User: The target is the protein with UniProt accession B1L550, and the binder is a 119-residue minibinder.

Target sequence: MRLPEELLERARDIHSEAPSHRIKLDRVGSFGLKVPVEFKGFLLLAEADVWVSLPEGRRGVDLSRQVEAIYELSNPPKDPFSLCREAAISLLEKLNYADSSGVSIRFDAPLQDGESLKYYGVEISSIASDEIINKIRVEILGMTACPCTAELIRAYKSSEIAATHTQRSLGILEVSTKAEHPDPDKLASIIERAMSSPLRTYTKRPDEGGLVIRSLSNARLAEDVVREMIHLFLEEFGHLPEDTHILAAVRSMESVHMHDIYAERSFSLDEIRKEISSH

Starting binder: SLTITVGVIIYGKEVYIWIYFHGISEEVKEKVLEKLLEEIRKIAEELGVTIEYTIYVYSGEIHVRIYVKGDDPEKLLEAIARIIELAAELAKKLGDPELAKELKERAKEYIERLEKREE

Predicted starting complex, target first:
Amino acid sequence: MRLPEELLERARDIHSEAPSHRIKLDRVGSFGLKVPVEFKGFLLLAEADVWVSLPEGRRGVDLSRQVEAIYELSNPPKDPFSLCREAAISLLEKLNYADSSGVSIRFDAPLQDGESLKYYGVEISSIASDEIINKIRVEILGMTACPCTAELIRAYKSSEIAATHTQRSLGILEVSTKAEHPDPDKLASIIERAMSSPLRTYTKRPDEGGLVIRSLSNARLAEDVVREMIHLFLEEFGHLPEDTHILAAVRSMESVHMHDIYAERSFSLDEIRKEISSH
Amino acid sequence: SLTITVGVIIYGKEVYIWIYFHGISEEVKEKVLEKLLEEIRKIAEELGVTIEYTIYVYSGEIHVRIYVKGDDPEKLLEAIARIIELAAELAKKLGDPELAKELKERAKEYIERLEKREE
């Protein structure tokens, strides 16, 4: 059903009015938009959120212009990092009453796993004001093996049994920086290398045994997985601006417990360097 | 009633600027366009930066989108300051000296950043 266009002459422009409560809003947007992206030769379906700030004197946001800002740039599909940044700039230009804008893009990134693919979670964002802040969050599953149980079993059957419980653990790296987004594959690699072993899409029995042996040989506390992630991150990305902020975390679905274990550290590059150099 | 909106975003070696003129008469549009084009070309030439621009003309409005790229951050800051000062000069000529004063103060902020970097 299409309403008569004559009604536009009689209708108030609700969005441009002052609100009854003059309170600024930090994020007003359209969330859950479907967009195509091209990532490392793959055409992927991504989900995007777009938003702007809203000053205390304006009642509403022109939501159709928000959606327009990202959809105009998404055809033909292009690299999600450029789309994210360019859409954030376009939002600020199109919605001139805002003093900041943001775009988030989420997708599952393919990663080569032998002759097959596996996937890990990526969320990127760009926040624009008088400058741009880029953020990336990478989540990937790995295998962890408990060192406490391994040591106990070794002490009980020192030469006869090598065993401990293993479980899936979700590793998380989140980076906020004024530089370009870090390569998500490098972040995923840091997480996997910090774990006891990577997970595979499938294995044959000899390869599965090798994976389990590798995880037993590299048993780590969740706390030490986080510490290793930080160490490896500093080796790869220590050159980023000093005010770059990082969160490193692990959620371990411990196979012998009814609950998960969680470890996390957030820091700036400046902060962590001072902490490390004091030892 | 005249308004001029200026936005600036800095990203690495790239700068995105837009200048939106509202409430200008049809008589003065050609003069504003001529001045904009002349001064933008001078800035690019004198500072050795790449400037690309798009201008949209509507009834009572001119929208200018400016993209600046250069390897020297000091030249980028200087380009920003001169583009904002151009908007201030036009505000004064179009009869809004208070807006011209505000824009001149914004331009000074970029010059102050330039002086700070030399230290």
């Amino acid at each position: 059903m299409r309403l008569p266009e004559e009604l536009l002459e009689r209708a108030r422009d609700i969005h441009s009015e002052a609100p009854s409560h003059r309170i600024k809003l930090d994020r007003v947007g359209s969330f859950g938009l479907k967009v195509p992206v091209e990532f490392k030769g793959f055409l992927l379906l991504a989900e995007a959120d777009v938003w702007v700030s809203l000053p205390e004197g304006r009642r509403g946001v022109d939501l159709s212009r928000q959606v327009e800002a990202i959809y105009e740039l998404s055809n033909p599909p292009k690299d999600p990092f450029s789309l994210c940044r360019e859409a954030a700039i376009s939002l600020l230009e199109k919605l001139n009453y805002a003093d900041s804008s943001g775009v988030s893009i989420r997708f599952d990134a393919p990663l080569q796993d032998g002759e097959s693919l596996k996937y890990y979670g990526v969320e990127i964002s760009s926040i624009a004001s008088d400058e741009i802040i880029n953020k990336i969050r990478v989540e990937i599953l790995g295998m962890t093996a408990c060192p406490c149980t391994a040591e106990l079993i070794r002490a009980y059957k020192s030469s006869e049994i090598a065993a401990t419980h293993t479980q899936r653990s979700l590793g998380i790296l989140e980076v906020s920086t004024k530089a370009e987004h870090p390569d998500p594959d490098k972040l995923a690699s840091i997480i996997e290398r910090a774990m006891s072993s990577p997970l595979r899409t499938y294995t044959k029995r000899p390869d599965e045994g090798g994976l389990v042996i590798r995880s037993l040989s590299n048993a780590r506390l969740a706390e030490d997985v986080v510490r290793e992630m930080i160490h490896l991150f500093l080796e790869e990305f220590g050159h980023l601006p000093e005010d770059t902020h990082i969160l490193a975390a692990v959620r371990s679905m411990e196979s012998v417990h009814m609950h998960d274990i969680y470890a996390e550290r957030s820091f700036s590059l400046d902060e962590i360097r001072k902490e490390i150099s004091s030892h | 009633s005249l308004t001029i909106t200026v936005g600036v975003i800095i990203y690495g070696k790239e700068v995105y600027i837009w200048i939106y003129f509202h409430g200008i008469s049809e008589e003065v549009k050609e003069k504003v366009l001529e001045k904009l084009l002349e001064e933008i070309r001078k800035i690019a030439e004198e500072l050795g930066v790449t400037i690309e621009y798009t201008i949209y003309v509507y009834s009572g409005e001119i929208h200018v989108r400016i993209y600046v790229k250069g390897d020297d951050p000091e030249k980028l800051l200087e380009a920003i300051a001169r583009i904002i000062e151009l908007a201030a000069e036009l505000a004064k000529k179009l009869g809004d000296p208070e807006l011209a004063k505000e824009l001149k103060e914004r331009a000074k902020e970029y010059i102050e950043r330039l002086e700070k970097r030399e230290e």

Where do they meet?

Advisor: The site combines a helical stretch of the target, carrying R85, I89, L92, E93 and K94, with the following loop, L95 to A98, and a segment running from S129 into a strand at I132 and N134.

The binder presents a sheet. On its first strand, I9 rests against target I89, L92 and I132, I10 pairs backbone to backbone with target D130, and Y11 contacts target R85, I132 and N134. On its second, Y16 lies against target I89, and W18 covers target L92 and E93. Binder Y20 and R65 make polar contacts with target E93, and binder R113 forms a salt bridge with target D130.

All structures and binding effects here are computed, not measured.

User: What happens with I to K at position 10 and W to M at position 18?

Advisor: This variant comes out far behind the starting design in the prediction. It has no reliable placement, so neither the backbone bond from position 10 nor the packing at 18 can be traced. Flexible methionine may replace a broad ring poorly, but either mutation could be responsible.

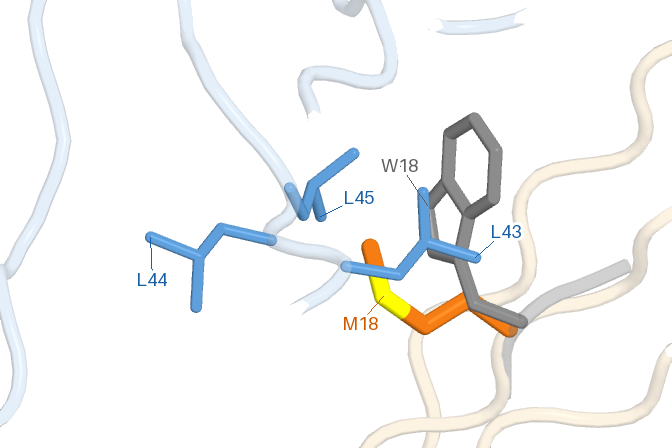
W to M at position 18, with the old binder overlaid on the new pose, shows the old side chain in gray, the new in orange and target L43, L44 and L45 in blue. In every panel, a dashed line is a polar contact in that particular model; only those that persist from model to model count as bonds in the text.

User: And V to N at position 8 with W to L at position 18?

Advisor: It is expected to be a much weaker binder, so the start remains the working design. Binder V8 only grazes target S129 and D130, while W18 lies on the helix, and the variant's position is uncertain. Asparagine may unsettle the strand, or leucine may cover the helix too sparsely.

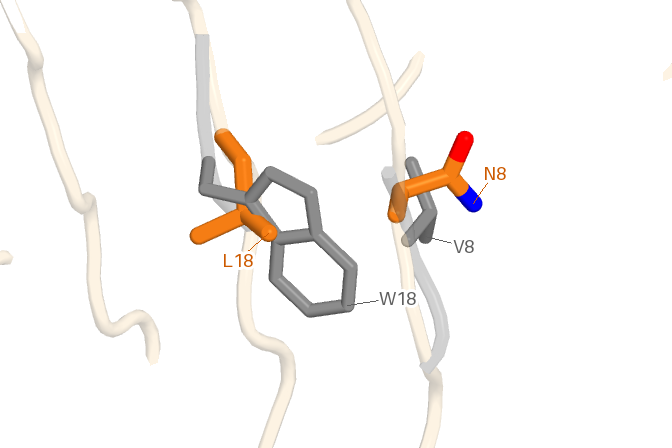
V to N at position 8 and W to L at position 18 appear with the old binder overlaid on the new pose.

User: What about W to F at position 18 and S to N at position 59?

Advisor: The pair comes out ahead in the prediction and enters the working design. Binder F18 still touches target E93 but leans on I89 instead of L92. In a binder loop, N59 reaches the target's R65, where serine made no lasting contact. Binder Y20 gains contacts with target N96 and the E93 backbone, and binder Y56 hydrogen-bonds to E93, although binder R113 loses its salt bridge. The smaller ring may let the sheet settle better, but the credit cannot be divided.

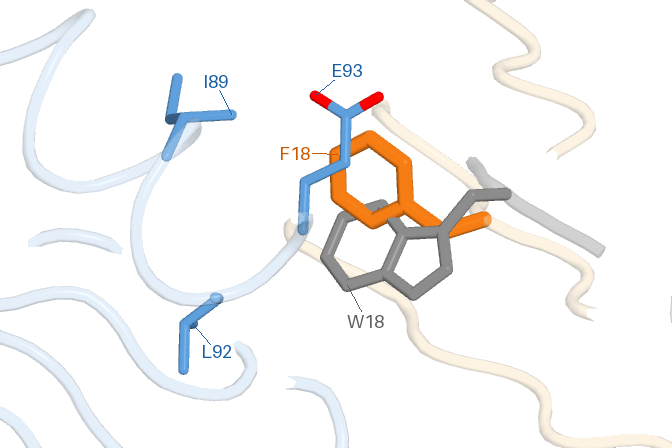
W to F at position 18 is shown with target I89, L92 and E93.

User: How does I to V at position 9 fare?

Advisor: It falls far behind the working design in the prediction. Isoleucine spans target I89, L92 and I132, whereas the valine variant finds no dependable binding position. Valine is just one carbon smaller, which suggests that this design relies heavily on reaching that hydrophobic patch.

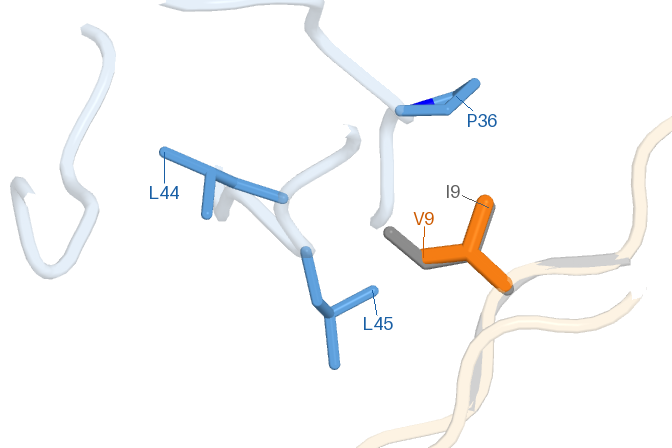
I to V at position 9 is overlaid on the new pose, beside target P36, L44 and L45.

User: And R to Q at position 65 of the binder?

Advisor: A much weaker binder is expected. The arginine, on the fourth strand, forms a salt bridge with target E93, and with glutamine the complex is uncertain. Glutamine can hydrogen-bond but is neutral, so the missing charge is a plausible cause.

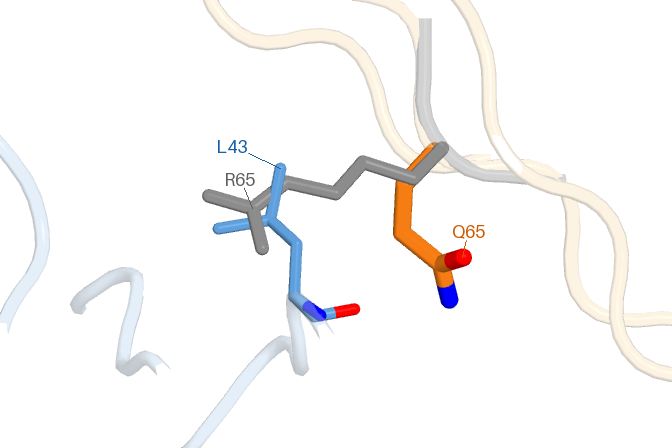
R to Q at position 65 is overlaid on the new pose, beside target L43.

User: What about R to H at position 65?

Advisor: This also comes out far behind in the prediction, with no trustworthy placement. Histidine is shorter and mostly uncharged at neutral pH, so it probably cannot replace the bridge to target E93 either. The working design keeps R65.

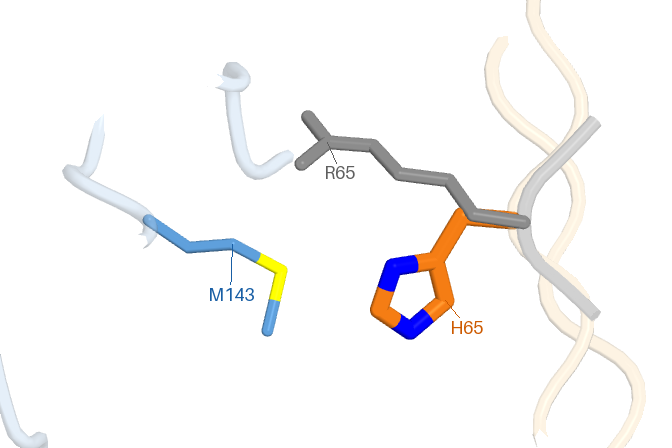
R to H at position 65 is overlaid on the new pose, beside target M143.

User: What does H to R at position 63 do?

Advisor: It is expected to give a stronger binder and is carried forward. On the fourth strand, histidine only brushes target E93, while arginine hydrogen-bonds to that residue's backbone. Its length and positively charged tip probably suit the exposed carbonyl oxygens near the helix's end.

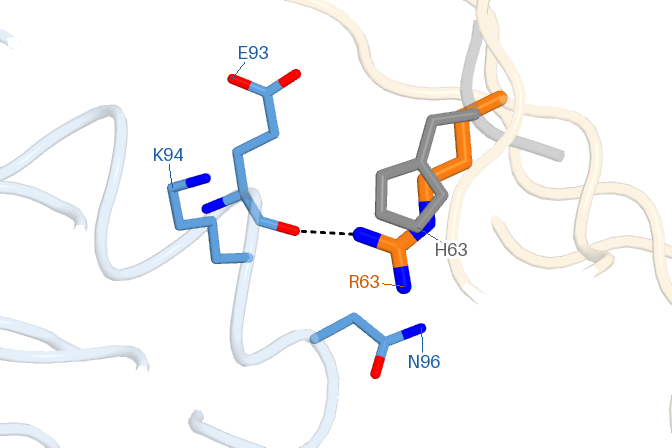
H to R at position 63 is shown with target E93, K94 and N96.

User: And G to Q at position 7?

Advisor: The variant comes out about level in the prediction, so glycine stays. This first-strand position has no consistent target contact until glutamine adds a hydrogen bond to the backbone of target N96. That bond may only repay the cost of immobilizing a flexible side chain and removing its water.

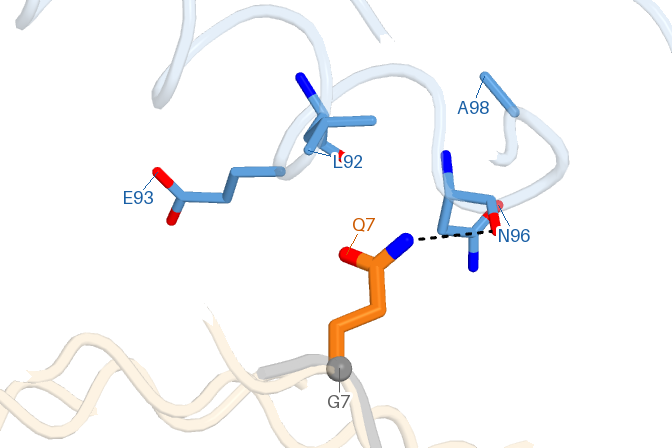
G to Q at position 7 is shown with target L92, E93, N96 and A98.

User: How about I to Y at position 9 with Y to W at position 58?

Advisor: The prediction puts it far behind. Binder Y9 keeps target I132 but trades I89 and L92 for E131 and K178, and W58, on the third strand, loses tyrosine's contact with target R65. The binder shifts, bringing its Y11 to target K178, A179 and E180 while breaking the backbone pairing with target D130 and contacts with E93. Tyrosine may be too bulky for the patch, though the tryptophan could contribute too.

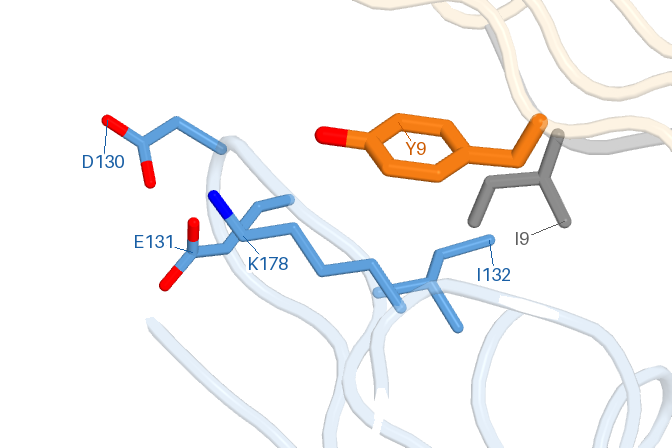
I to Y at position 9 is overlaid on the new pose, beside target D130, E131, I132 and K178.

User: What happens with R to E at position 63?

Advisor: Binding is expected to be much weaker. Arginine donates a hydrogen bond to the backbone of target E93, which glutamate cannot do, and no convincing complex emerges. Repulsion from the acidic E93 side chain may add to the loss.

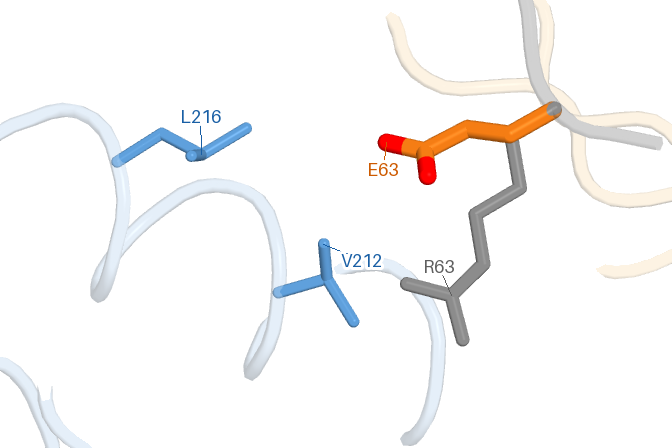
R to E at position 63 is overlaid on the new pose, beside target V212 and L216.

User: And G to K at position 7 with I to V at position 9?

Advisor: This variant comes out far ahead in the prediction and becomes the working design. Where glycine offered no side chain, K7 hydrogen-bonds to the backbones of target L92, L95, N96 and A98 and lies along L92 and N96. Binder V9 retains only target I132, while binder Y20 and R63 gain bonds to the backbones of target L92 and K94, respectively.

Lysine's ammonium group appears to cap the helix's end, where carbonyl oxygens gather, a job for which neutral glutamine is less suited. Valine alone fared badly in an earlier working design, so lysine is the likelier source of the gain, although no variant tests it alone.

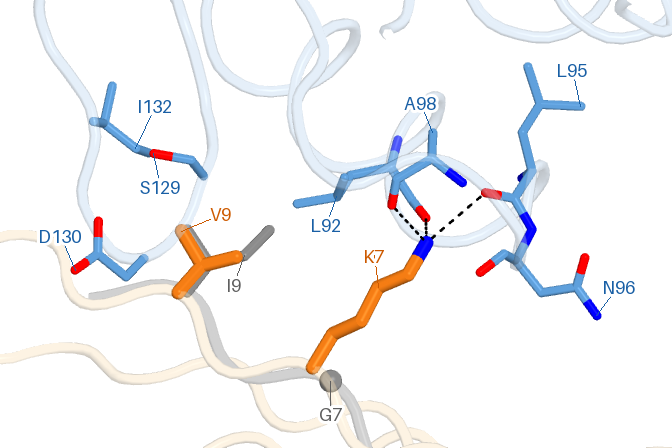
G to K at position 7 and I to V at position 9 are shown with target L92, L95, N96, A98 and I132.

User: What about V to R at position 9 and F to H at position 18?

Advisor: Together they are expected to make a much weaker binder. Position 9 moves from target I132 to L92, and H18 keeps target E93 but loses I89. The binder shifts, its Y11 finds new partners, and its K7 loses the bonds to target L92 and L95. Both mutations bring polar groups to a hydrophobic patch, which may explain the displacement.

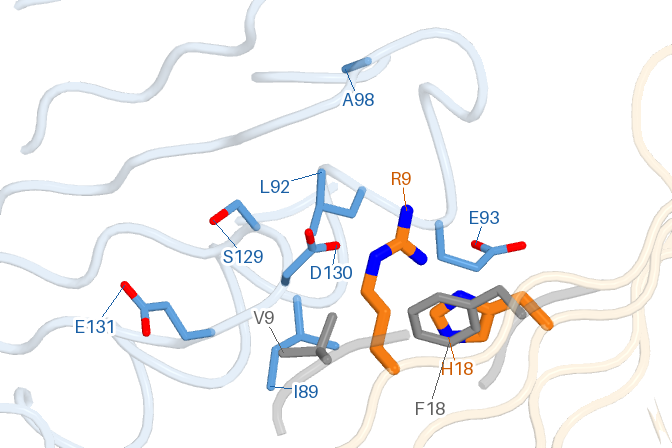
V to R at position 9 and F to H at position 18 are shown with target I89, L92, E93 and S129.

User: And V to T at position 9 with Y to H at position 20?

Advisor: That pair lands far behind in the prediction. Binder T9 leaves target I132 for L92 and a bond to the S129 backbone. Binder H20 merely skims target N96, losing tyrosine's bonds to the L92 and E93 backbones. Binder T5 and I10 gain hydrogen bonds, but binder Y56 loses target E93 and binder Y58 loses target R65. Histidine's shorter reach may matter, though its effect cannot be separated from threonine's.

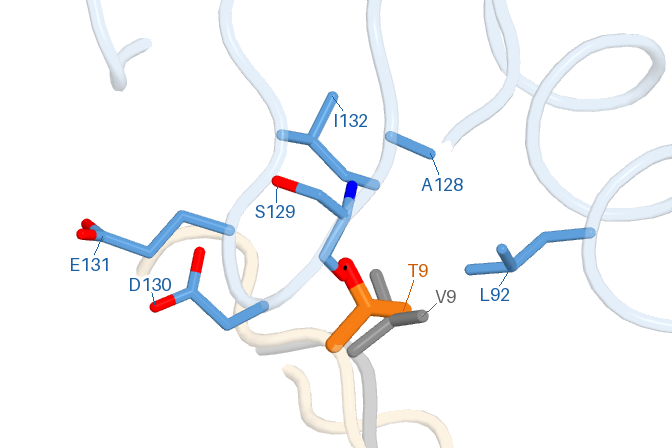
V to T at position 9 is shown with target L92, S129, D130 and I132.

User: How do K to M at position 7 and Y to W at position 11 fare?

Advisor: They come out far behind in the prediction, and the binder cannot be placed with confidence. Methionine cannot donate lysine's hydrogen bonds to the target backbone. Tryptophan lacks tyrosine's hydroxyl and may fit poorly among target R85, I132 and N134. Either change could account for the result.

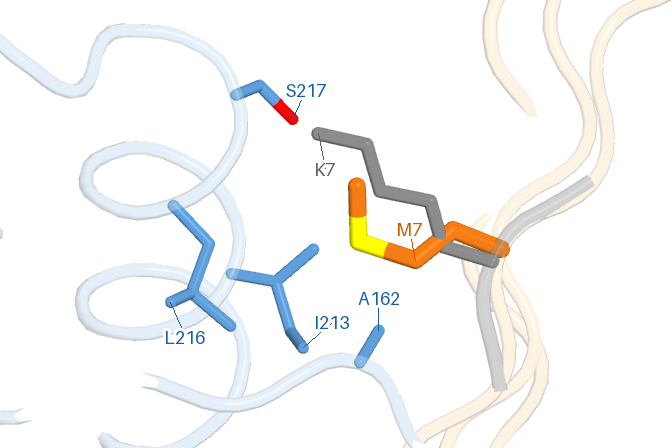
K to M at position 7 is overlaid on the new pose, beside target A162, I213, L216 and S217.

User: Which design is best overall?

Advisor: The one combining G to K at position 7, I to V at position 9, W to F at position 18, S to N at position 59 and H to R at position 63. It is expected to be a much stronger binder than the start, and its interface is predicted with confidence.

Its sequence: SLTITVKVVIYGKEVYIFIYFHGISEEVKEKVLEKLLEEIRKIAEELGVTIEYTIYVYNGEIRVRIYVKGDDPEKLLEAIARIIELAAELAKKLGDPELAKELKERAKEYIERLEKREE

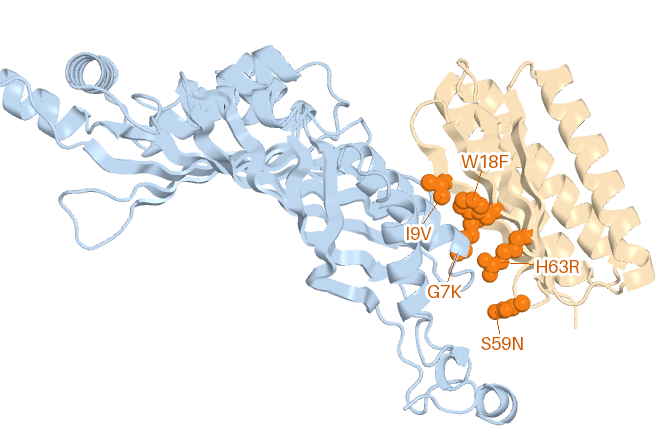
The final complex shows the target in pale blue and the binder in pale orange, with side chains that differ from the start as orange spheres.

User: What does this target want from a binder?

Advisor: The predictions favor long, positively charged side chains around the end of the target's helix: K7 for the backbone between target L92 and A98, R63 for the backbone of target K94, and R65 for a salt bridge with target E93.

They also favor hydrophobic packing, with binder Y16 and F18 on target I89 and a branched, nonpolar residue at position 9 on target I132. Valine serves there only alongside K7 in these variants. The backbone of binder I10 pairs with target D130, and binder tyrosines 11, 20, 56 and 58 add hydrogen bonds.

They disfavor a negative charge at binder position 63 and losing the positive charge at 65. Less certainly, because these mutations come in pairs, they disfavor bulky or polar residues at 9, methionine at 7, histidine at 20, and methionine, leucine or histidine at 18.